Tuning a nanobody against a DUF2087 domain-containing protein

The target was a DUF2087 domain-containing protein, possibly just one domain of it, with this sequence: MTKSITDFQDEHGRITGWPSDRRVAHQQAILHHLRGLFESGVAYGRAEVERLLADHTTLEDPTILIPELVEGDYLATDGQTYWRADSRPGSPSAEPRG

The binder began as this 126-residue nanobody: QVQLQESGGGLVQAGGSLTLSCAVSGLISSLNKVGWFRQAPGKEREFVAAISLSTPNTYYTDSVKGRFTISRDNAKNTVFLQMNSLKPEDTAVYYCAAATIENPRIRKLSPSQLYWGQGTQVTVSS

Computed backbone of the complex, before any changes:
């Protein structure tokens, strides 16, 4: 069970704030929610990740979320490419983009 | 049940290099991350670096970026910390730590939520 994140969403469901480190469970729930923006088995460039986060948050600098998504192992990266940590592109269970 | 055993600590001159090793045994499948913390005398234990066990992800505190490299050898269940360009302020006891799959953000966890090794001393002389 994850914490409710509705206090951090606007009427369109975009994330409106990043809670402090005293609210780690809310941070984790927000990151879990944001992971859903990314398709399993798809490789993303940095600019694509930034665009998805910018489209789904109202944060002034949504790139602050990228290290958090990586540290939480919601996204994996080799430094240039990002993917869902639960399914690496090109693995037997991954569906690469055509 | 997880055991962590550090090795590779020692005395080195400023500007020098050391490699620390952390051998991981026990229920490794329950773990998400292995990393390093350090504690200088009279200071709080602080995060240094961590590596994911299932992805290429690595994480470093700002003061070690560009100087330290964390890596792992999956076949031997061993995590390494290569420390280059060492400074006297890097002097500390270095602890290997492991986080479970359920609590993946190792820097956000209290010490009681982590598995710990016994520590290895690194001393950097000026």
């Amino acid at each position: 069970m994850t914490k409710s994140i509705t206090d951090f969403q606007d009427e369109h469901g975009r994330i409106t704030g990043w809670p402090s480190d005293r609210r780690v469970a809310h941070q984790q729930a927000i990151l879990h929610h944001l992971r859903g923006l990314f398709e399993s088995g798809v490789a993303y460039g940095r600019a694509e990740v930034e665009r998805l986060l910018a489209d789904h948050t109202t944060l002034e600098d949504p790139t602050i979320l990228i290290p958090e998504l990586v540290e939480g192992d919601y996204l994996a990266t080799d430094g240039q490419t990002y993917w869902r940590a639960d399914s690496r592109p090109g693995s037997p269970s991954a569906e690469p983009r055509g | 049940q997880v055991q962590l055993q550090e090795s590779g600590g020692g005395l080195v001159q400023a500007g020098g290099s050391l490699t620390l090793s952390c051998a991981v045994s026990g229920l490794i499948s329950s773990l998400n991350k292995v990393g390093w913390f350090r504690q200088a005398p009279g200071k709080e234990r602080e995060f240094v670096a961590a590596i994911s066990l299932s992805t290429p992800n690595t994480y470093y505190t700002d003061s070690v970026k560009g100087r330290f490299t964390i890596s792992r050898d999956n076949a031997k269940n061993t995590v390494f910390l290569q420390m280059n360009s060492l400074k006297p302020e890097d002097t500390a006891v270095y602890y290997c730590a492991a986080a479970t799959i359920e609590n993946p953000r190792i820097r956000k966890l209290s010490p009681s939520q982590l598995y710990w090794g016994q520590g290895t001393q690194v001393t950097v002389s000026s």

Residues are numbered sequentially along each chain, not by an antibody scheme. The site spanned helices, strands and loops, and included the target's acidic Asp21, Glu68, Glu71 and Asp73. The nanobody's first two binding loops, CDR1 and CDR2, gathered around Asp73, while basic side chains in CDR3 paired with the other acids. All structures and outcomes here are a structural model's predictions, plausible but never checked by experiment.

Consider Tyr59Phe in CDR2, which was predicted to improve binding. Removing the hydroxyl gave up hydrogen bonds to the target's Asp73 and Val70 backbone, but the ring still rested against Val70 and Glu71. Binder Thr55 picked up a hydrogen bond to Asp73 and CDR3 added contacts, which may have repaid the loss. This variant became the working design.

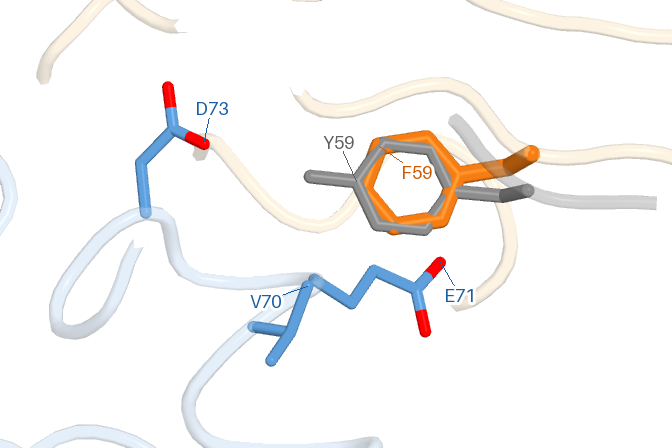
Tyr59Phe, with the old side chain gray, the new one orange, and target Val70, Glu71 and Asp73 blue. These views use one predicted model apiece and draw its polar contacts as dashes; the text goes by what most predictions agree on, which may be fewer bonds.

One would expect the Thr55Ser and Phe59Tyr variant to bind more weakly than the working design. Tyrosine regained its hydrogen bonds and serine kept the bond to target Asp73. However, serine, lacking threonine's methyl group, no longer lay against target Ala76, and binder Asn57 lost its packing with target Val70. Extra hydrogen bonds apparently did not guarantee a better interface.

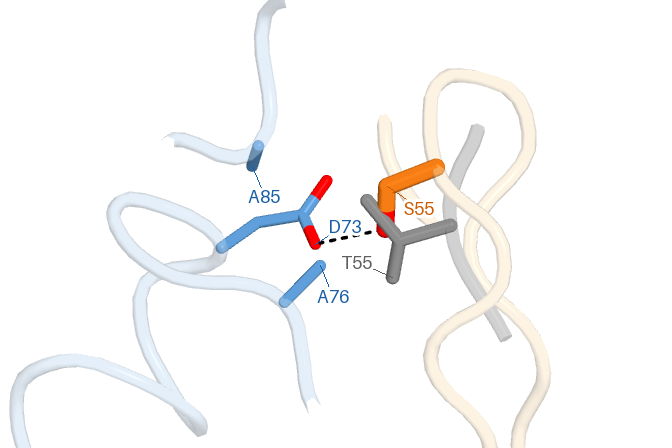
Thr55Ser beside target Asp73, Ala76 and Ala85.

When Thr55Ile was introduced, the predicted verdict was impaired binding. Isoleucine is branched like threonine but has no hydroxyl, so it pressed against target Asp73 without hydrogen bonding, and contact with target Ala76 disappeared. Covering a carboxylate with hydrocarbon was plausibly costly.

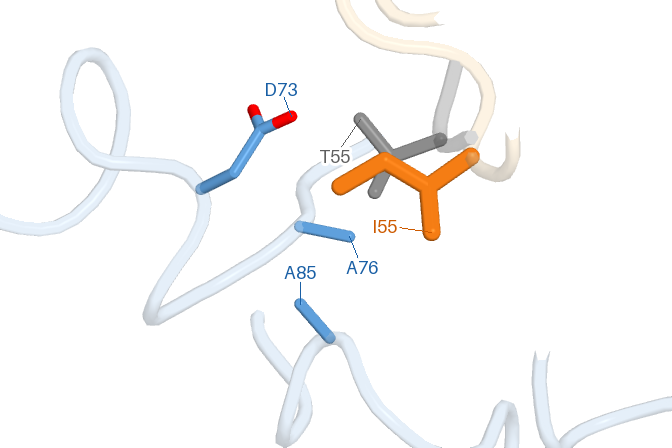
Thr55Ile with target Asp73, Ala76 and Ala85.

Against the target, the CDR3 variant Arg105Asn with Lys108Arg was predicted to perform far worse than the working design. Arg105 had formed a salt bridge with target Glu68, hydrogen bonded to Gln27 and the Val24 backbone, and stretched along Leu31, Glu71 and Gly72. Lys108 had paired with target Asp21 and Glu68. The variant could not be placed reliably, so its contacts were unknown, though a short, neutral asparagine seemed unlikely to cover arginine's roles.

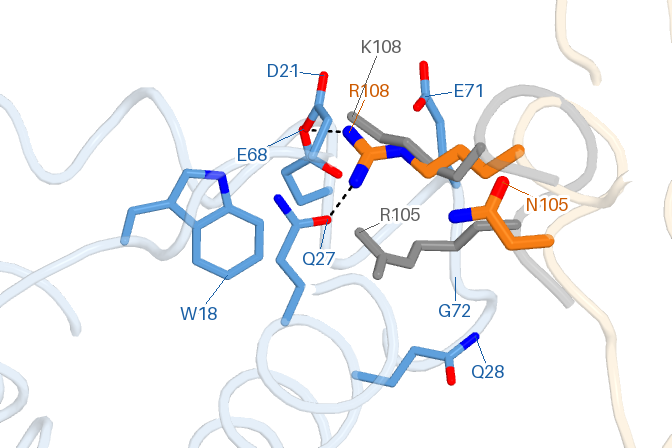
Arg105Asn and Lys108Arg with target Asp21, Gln27, Glu68 and Glu71.

The Ser54Phe and Pro56Tyr variant probably bound worse, as modelled. Phenylalanine only grazed target Asp73, as serine had, while tyrosine gave up proline's contact with target Trp83 and found no lasting partner. Neighboring binder Asn57 also lost its hold on target Val70, suggesting that the loop sat differently.

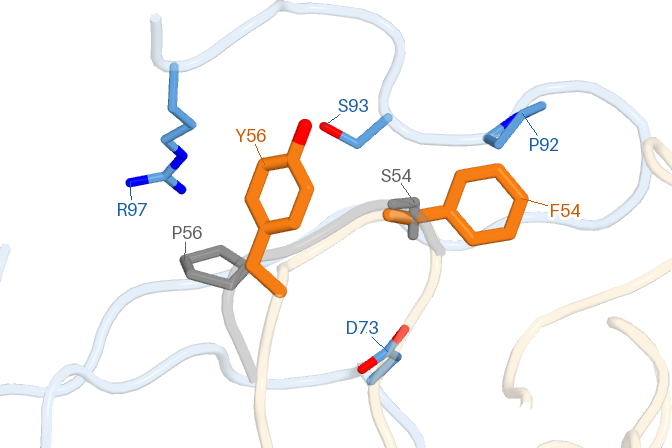
Ser54Phe and Pro56Tyr, with the old binder laid onto the new pose, and target Asp73, Pro92, Ser93 and Arg97.

Carrying Ser54Thr and Thr55Arg, the nanobody was predicted to be a far weaker binder than the working design. No dependable pose emerged. Ser54 had made little contact, whereas Thr55 had fitted against target Asp73, Ala76 and Ala85. Arginine may have been too long for that spot despite its complementary charge, although neither mutation was tested alone.

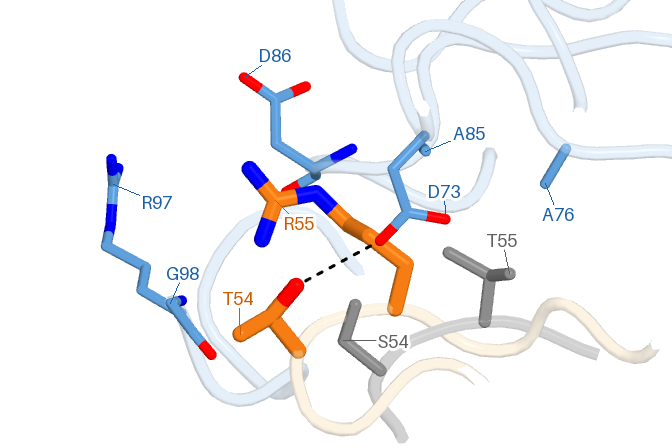
Ser54Thr and Thr55Arg with target Asp73, Ala76, Ala85 and Asp86.

Consider next Arg105Leu with Lys108Ser, which sharply worsened predicted binding. The model could not settle on a bound arrangement. Both mutations removed positive charges that had met target Glu68, and leucine, though good at packing, could not supply arginine's hydrogen bonds. Either loss might have mattered.

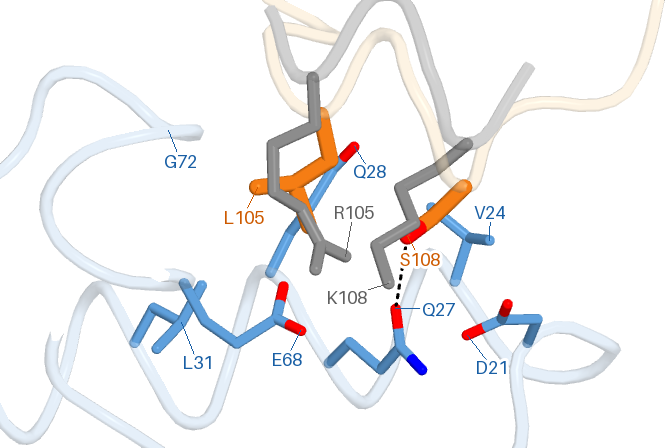
Arg105Leu and Lys108Ser with target Asp21, Val24, Gln27, Leu31 and Glu68.

The Asn103His and Arg105Lys variant would be expected to hold the target less tightly than the working design. Lysine preserved the salt bridge to target Glu68 and packing with Glu71, but lost the contacts with Val24, Gln27, Leu31 and Gly72. Histidine made no persistent contact where asparagine had brushed target Gln28. Charge alone therefore seemed insufficient at position 105, though histidine may have shared the blame.

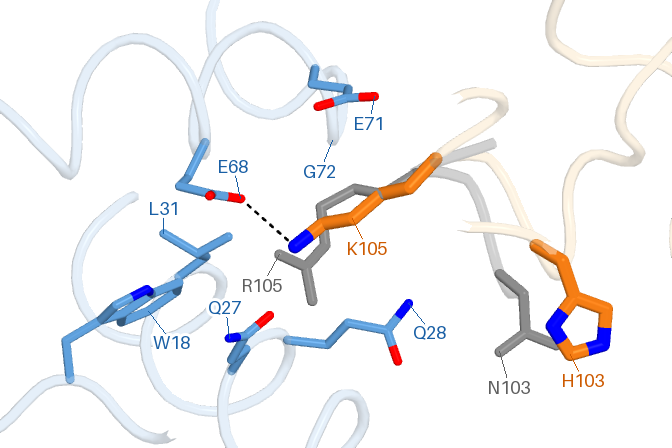
Asn103His and Arg105Lys with target Gln27, Gln28, Leu31, Glu68 and Glu71.

With Lys108Val introduced, the computed verdict for binding was essentially no change. Valine kept contact with target Val24 but gave up the salt bridges to Asp21 and Glu68. Binder Arg107 took over both acids, which probably explains why the lysine was dispensable. The working design stayed as it was.

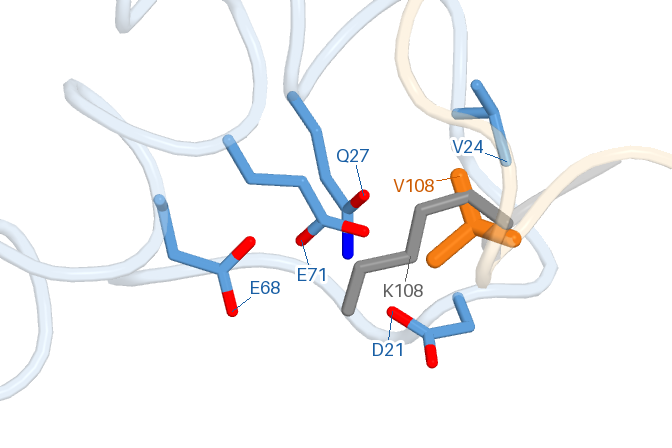
Lys108Val with target Asp21, Val24 and Glu68.

Against the target, the Ser54Arg and Lys108Leu variant performed better in the model than the working design. Leucine lay against target Asp21 and Val24, and binder Arg107 again inherited lysine's salt bridges. Arg54 found no stable partner, and a few contacts lapsed, including binder Asn32's bond to target Asp73. Leucine's longer reach than valine offered a plausible explanation, but its effect was not isolated. Both mutations were carried forward.

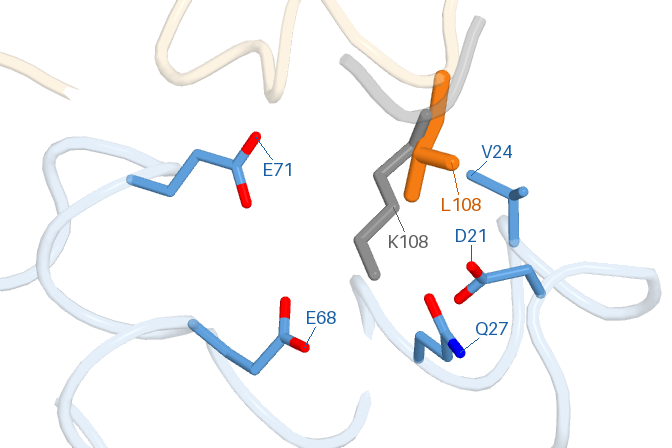
Lys108Leu with target Asp21, Val24 and Glu68.

The Asn103Ala and Arg107Lys variant bound far worse, according to the prediction. Arg107 had bridged target Asp21, Glu68 and Glu71, whereas lysine merely leaned on Glu71. Arginine's broad guanidinium group can engage several carboxylates more readily than lysine's amine. Alanine also lost asparagine's contact with target Tyr74, so both mutations may have contributed.

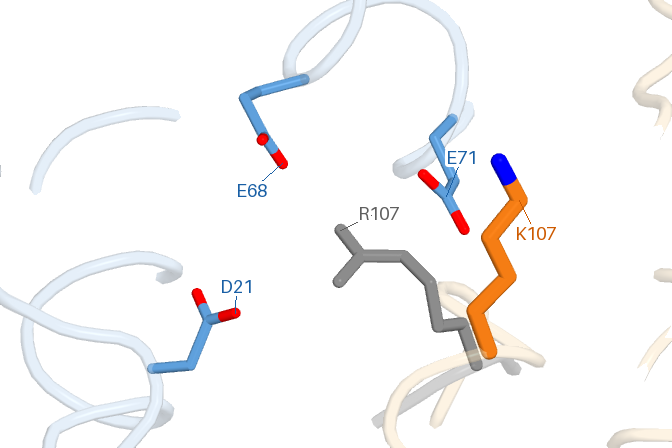
Arg107Lys with target Asp21, Glu68 and Glu71.

Carrying Ser52Lys and Phe59His, the nanobody was expected to be a much weaker binder than the working design. Its placement was too uncertain to read contacts from. Ser52 had hydrogen bonded to target Asp73, and Phe59 had rested on target Glu71. Lysine may have overcrowded a space suited to serine, but histidine's part could not be separated.

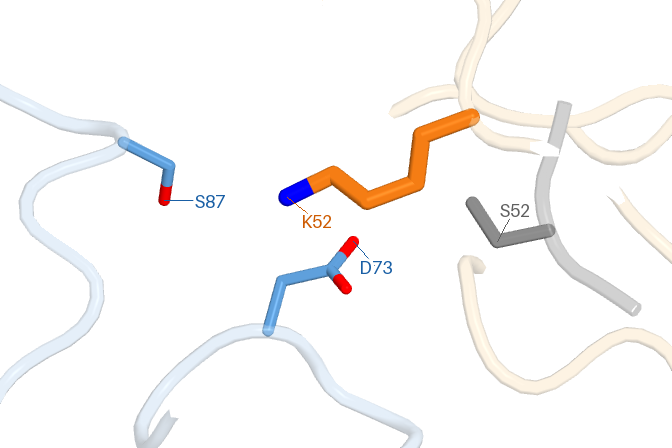
Ser52Lys with target Asp73 and Ser87.

Consider Pro104Thr with Ile106Leu, which improved predicted binding. Threonine, like proline, only skimmed target Glu71 and Gly72, and leucine just reached Glu71 where isoleucine had made no lasting contact. These light touches explained little. However, binder Asn103 gained hydrogen bonds to the backbone of target Gly72 and Asp73, suggesting that the pair let CDR3 settle more favorably. Both mutations joined the working design.

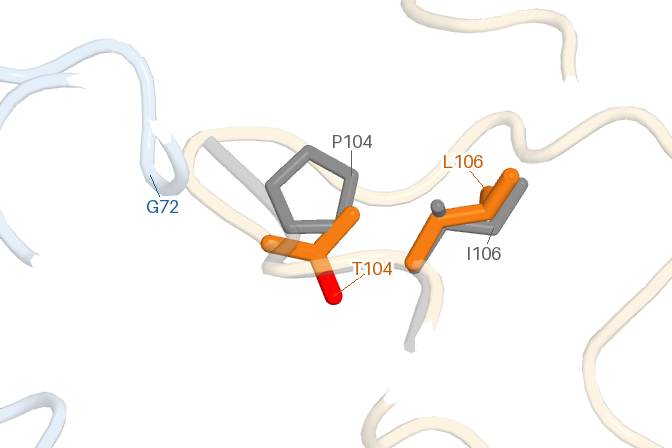
Pro104Thr and Ile106Leu with target Gly72.

One would expect the Thr55Ile and Asn57Val variant to bind far more weakly than the working design. Asn57 had hydrogen bonded to target Asp73 and to the backbone of Val70, Leu75 and Thr77, and valine retained only packing with Val70. Isoleucine lost threonine's bond to Asp73, and binder Ser52 and Pro56 lost their contacts too. The nonpolar pair seemed to have undone much of CDR2's polar network.

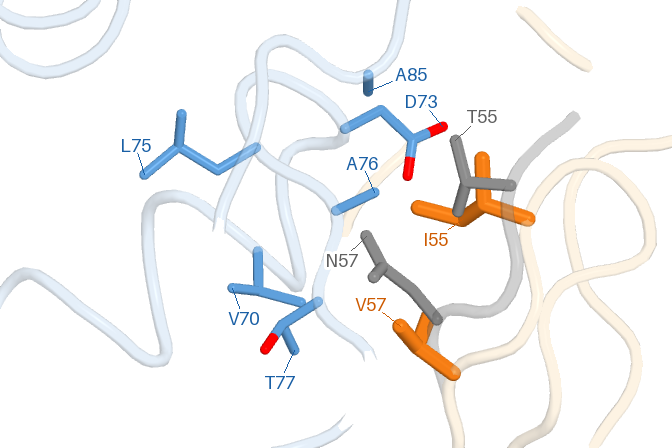
Thr55Ile and Asn57Val with target Val70, Asp73, Leu75, Ala76 and Thr77.

When Lys33Asn and Asn57Phe were introduced, the modelled verdict was a large loss of binding. No trustworthy complex resulted. Lys33, in CDR1, had supplied a salt bridge to target Asp73 and a hydrogen bond to the Glu71 backbone. Removing that charge while replacing Asn57's amide with a bulky ring probably deprived this region of its polar partners.

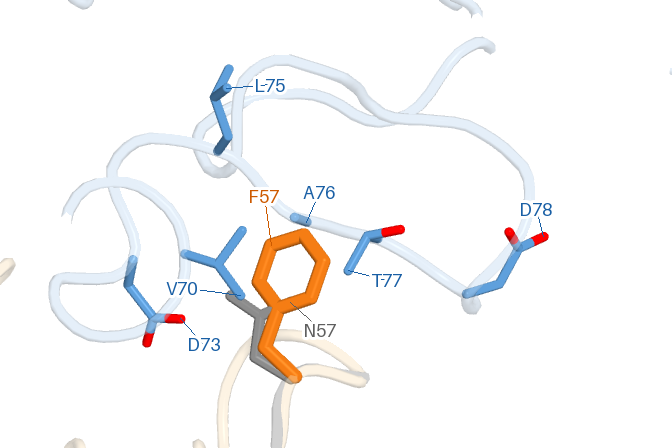
Asn57Phe, with the variant laid onto the earlier design's pose, and target Val70, Asp73, Leu75, Ala76 and Thr77.

Against the target, the Ser52Asp and Glu102Asp variant was computed to perform far worse than the working design. Asp52 put a negative charge beside target Asp73 in place of a hydrogen bond, and binder Thr55 and Asn57 lost their bonds to that acid as well. Position 102 gave up only a faint contact with target Gln28, so repulsion was the likelier, though unproven, cause.

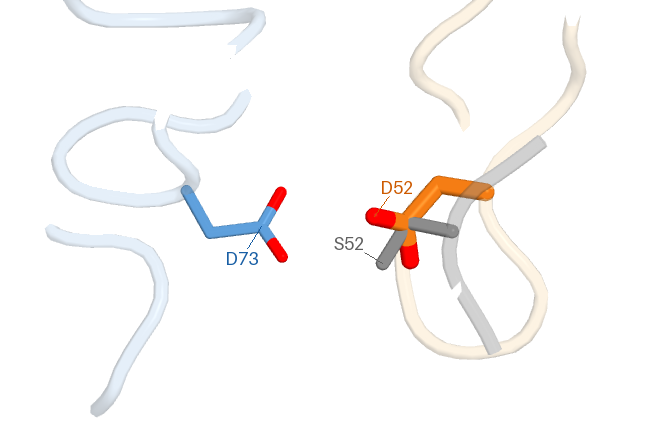
Ser52Asp with target Asp73.

The best design overall combined Ser54Arg, Tyr59Phe, Pro104Thr, Ile106Leu and Lys108Leu. It was predicted to bind far better than the starting nanobody, with a confidently modelled interface. Its sequence was: QVQLQESGGGLVQAGGSLTLSCAVSGLISSLNKVGWFRQAPGKEREFVAAISLRTPNTFYTDSVKGRFTISRDNAKNTVFLQMNSLKPEDTAVYYCAAATIENTRLRLLSPSQLYWGQGTQVTVSS

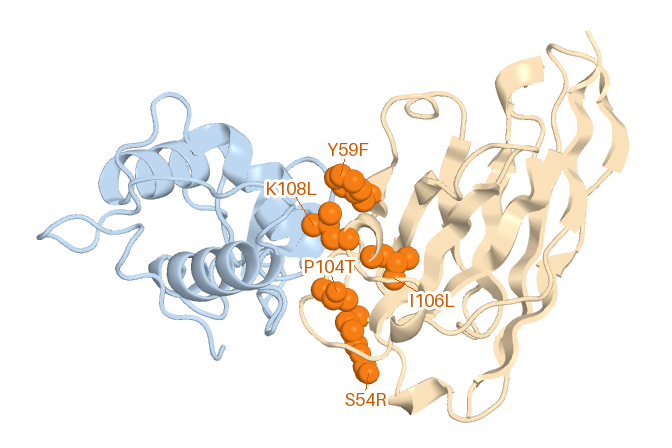
The whole final complex, with the target pale blue, the binder pale orange, and side chains that differ from the start as orange spheres.

The predictions favored a binder that surrounded target Asp73 with a positive Lys33 and compact hydrogen bond donors at Ser52, Thr55 and Asn57, with Asn57 also gripping the target's backbone. Nearby, binder Pro56 supplied packing, and phenylalanine was preferred to tyrosine at position 59. In CDR3, they favored arginine at 105 and 107 to engage the target's Asp21, Glu68 and Glu71. With those acids served, position 108 could be a leucine against target Val24, and the Thr104 and Leu106 pair appeared to help binder Asn103 reach the target's backbone.

The changes to avoid, mostly inferred from paired mutations, were a negative charge beside target Asp73, bulky or nonpolar replacements for the small polar residues around it, and shorter substitutes for the CDR3 arginines, even lysine.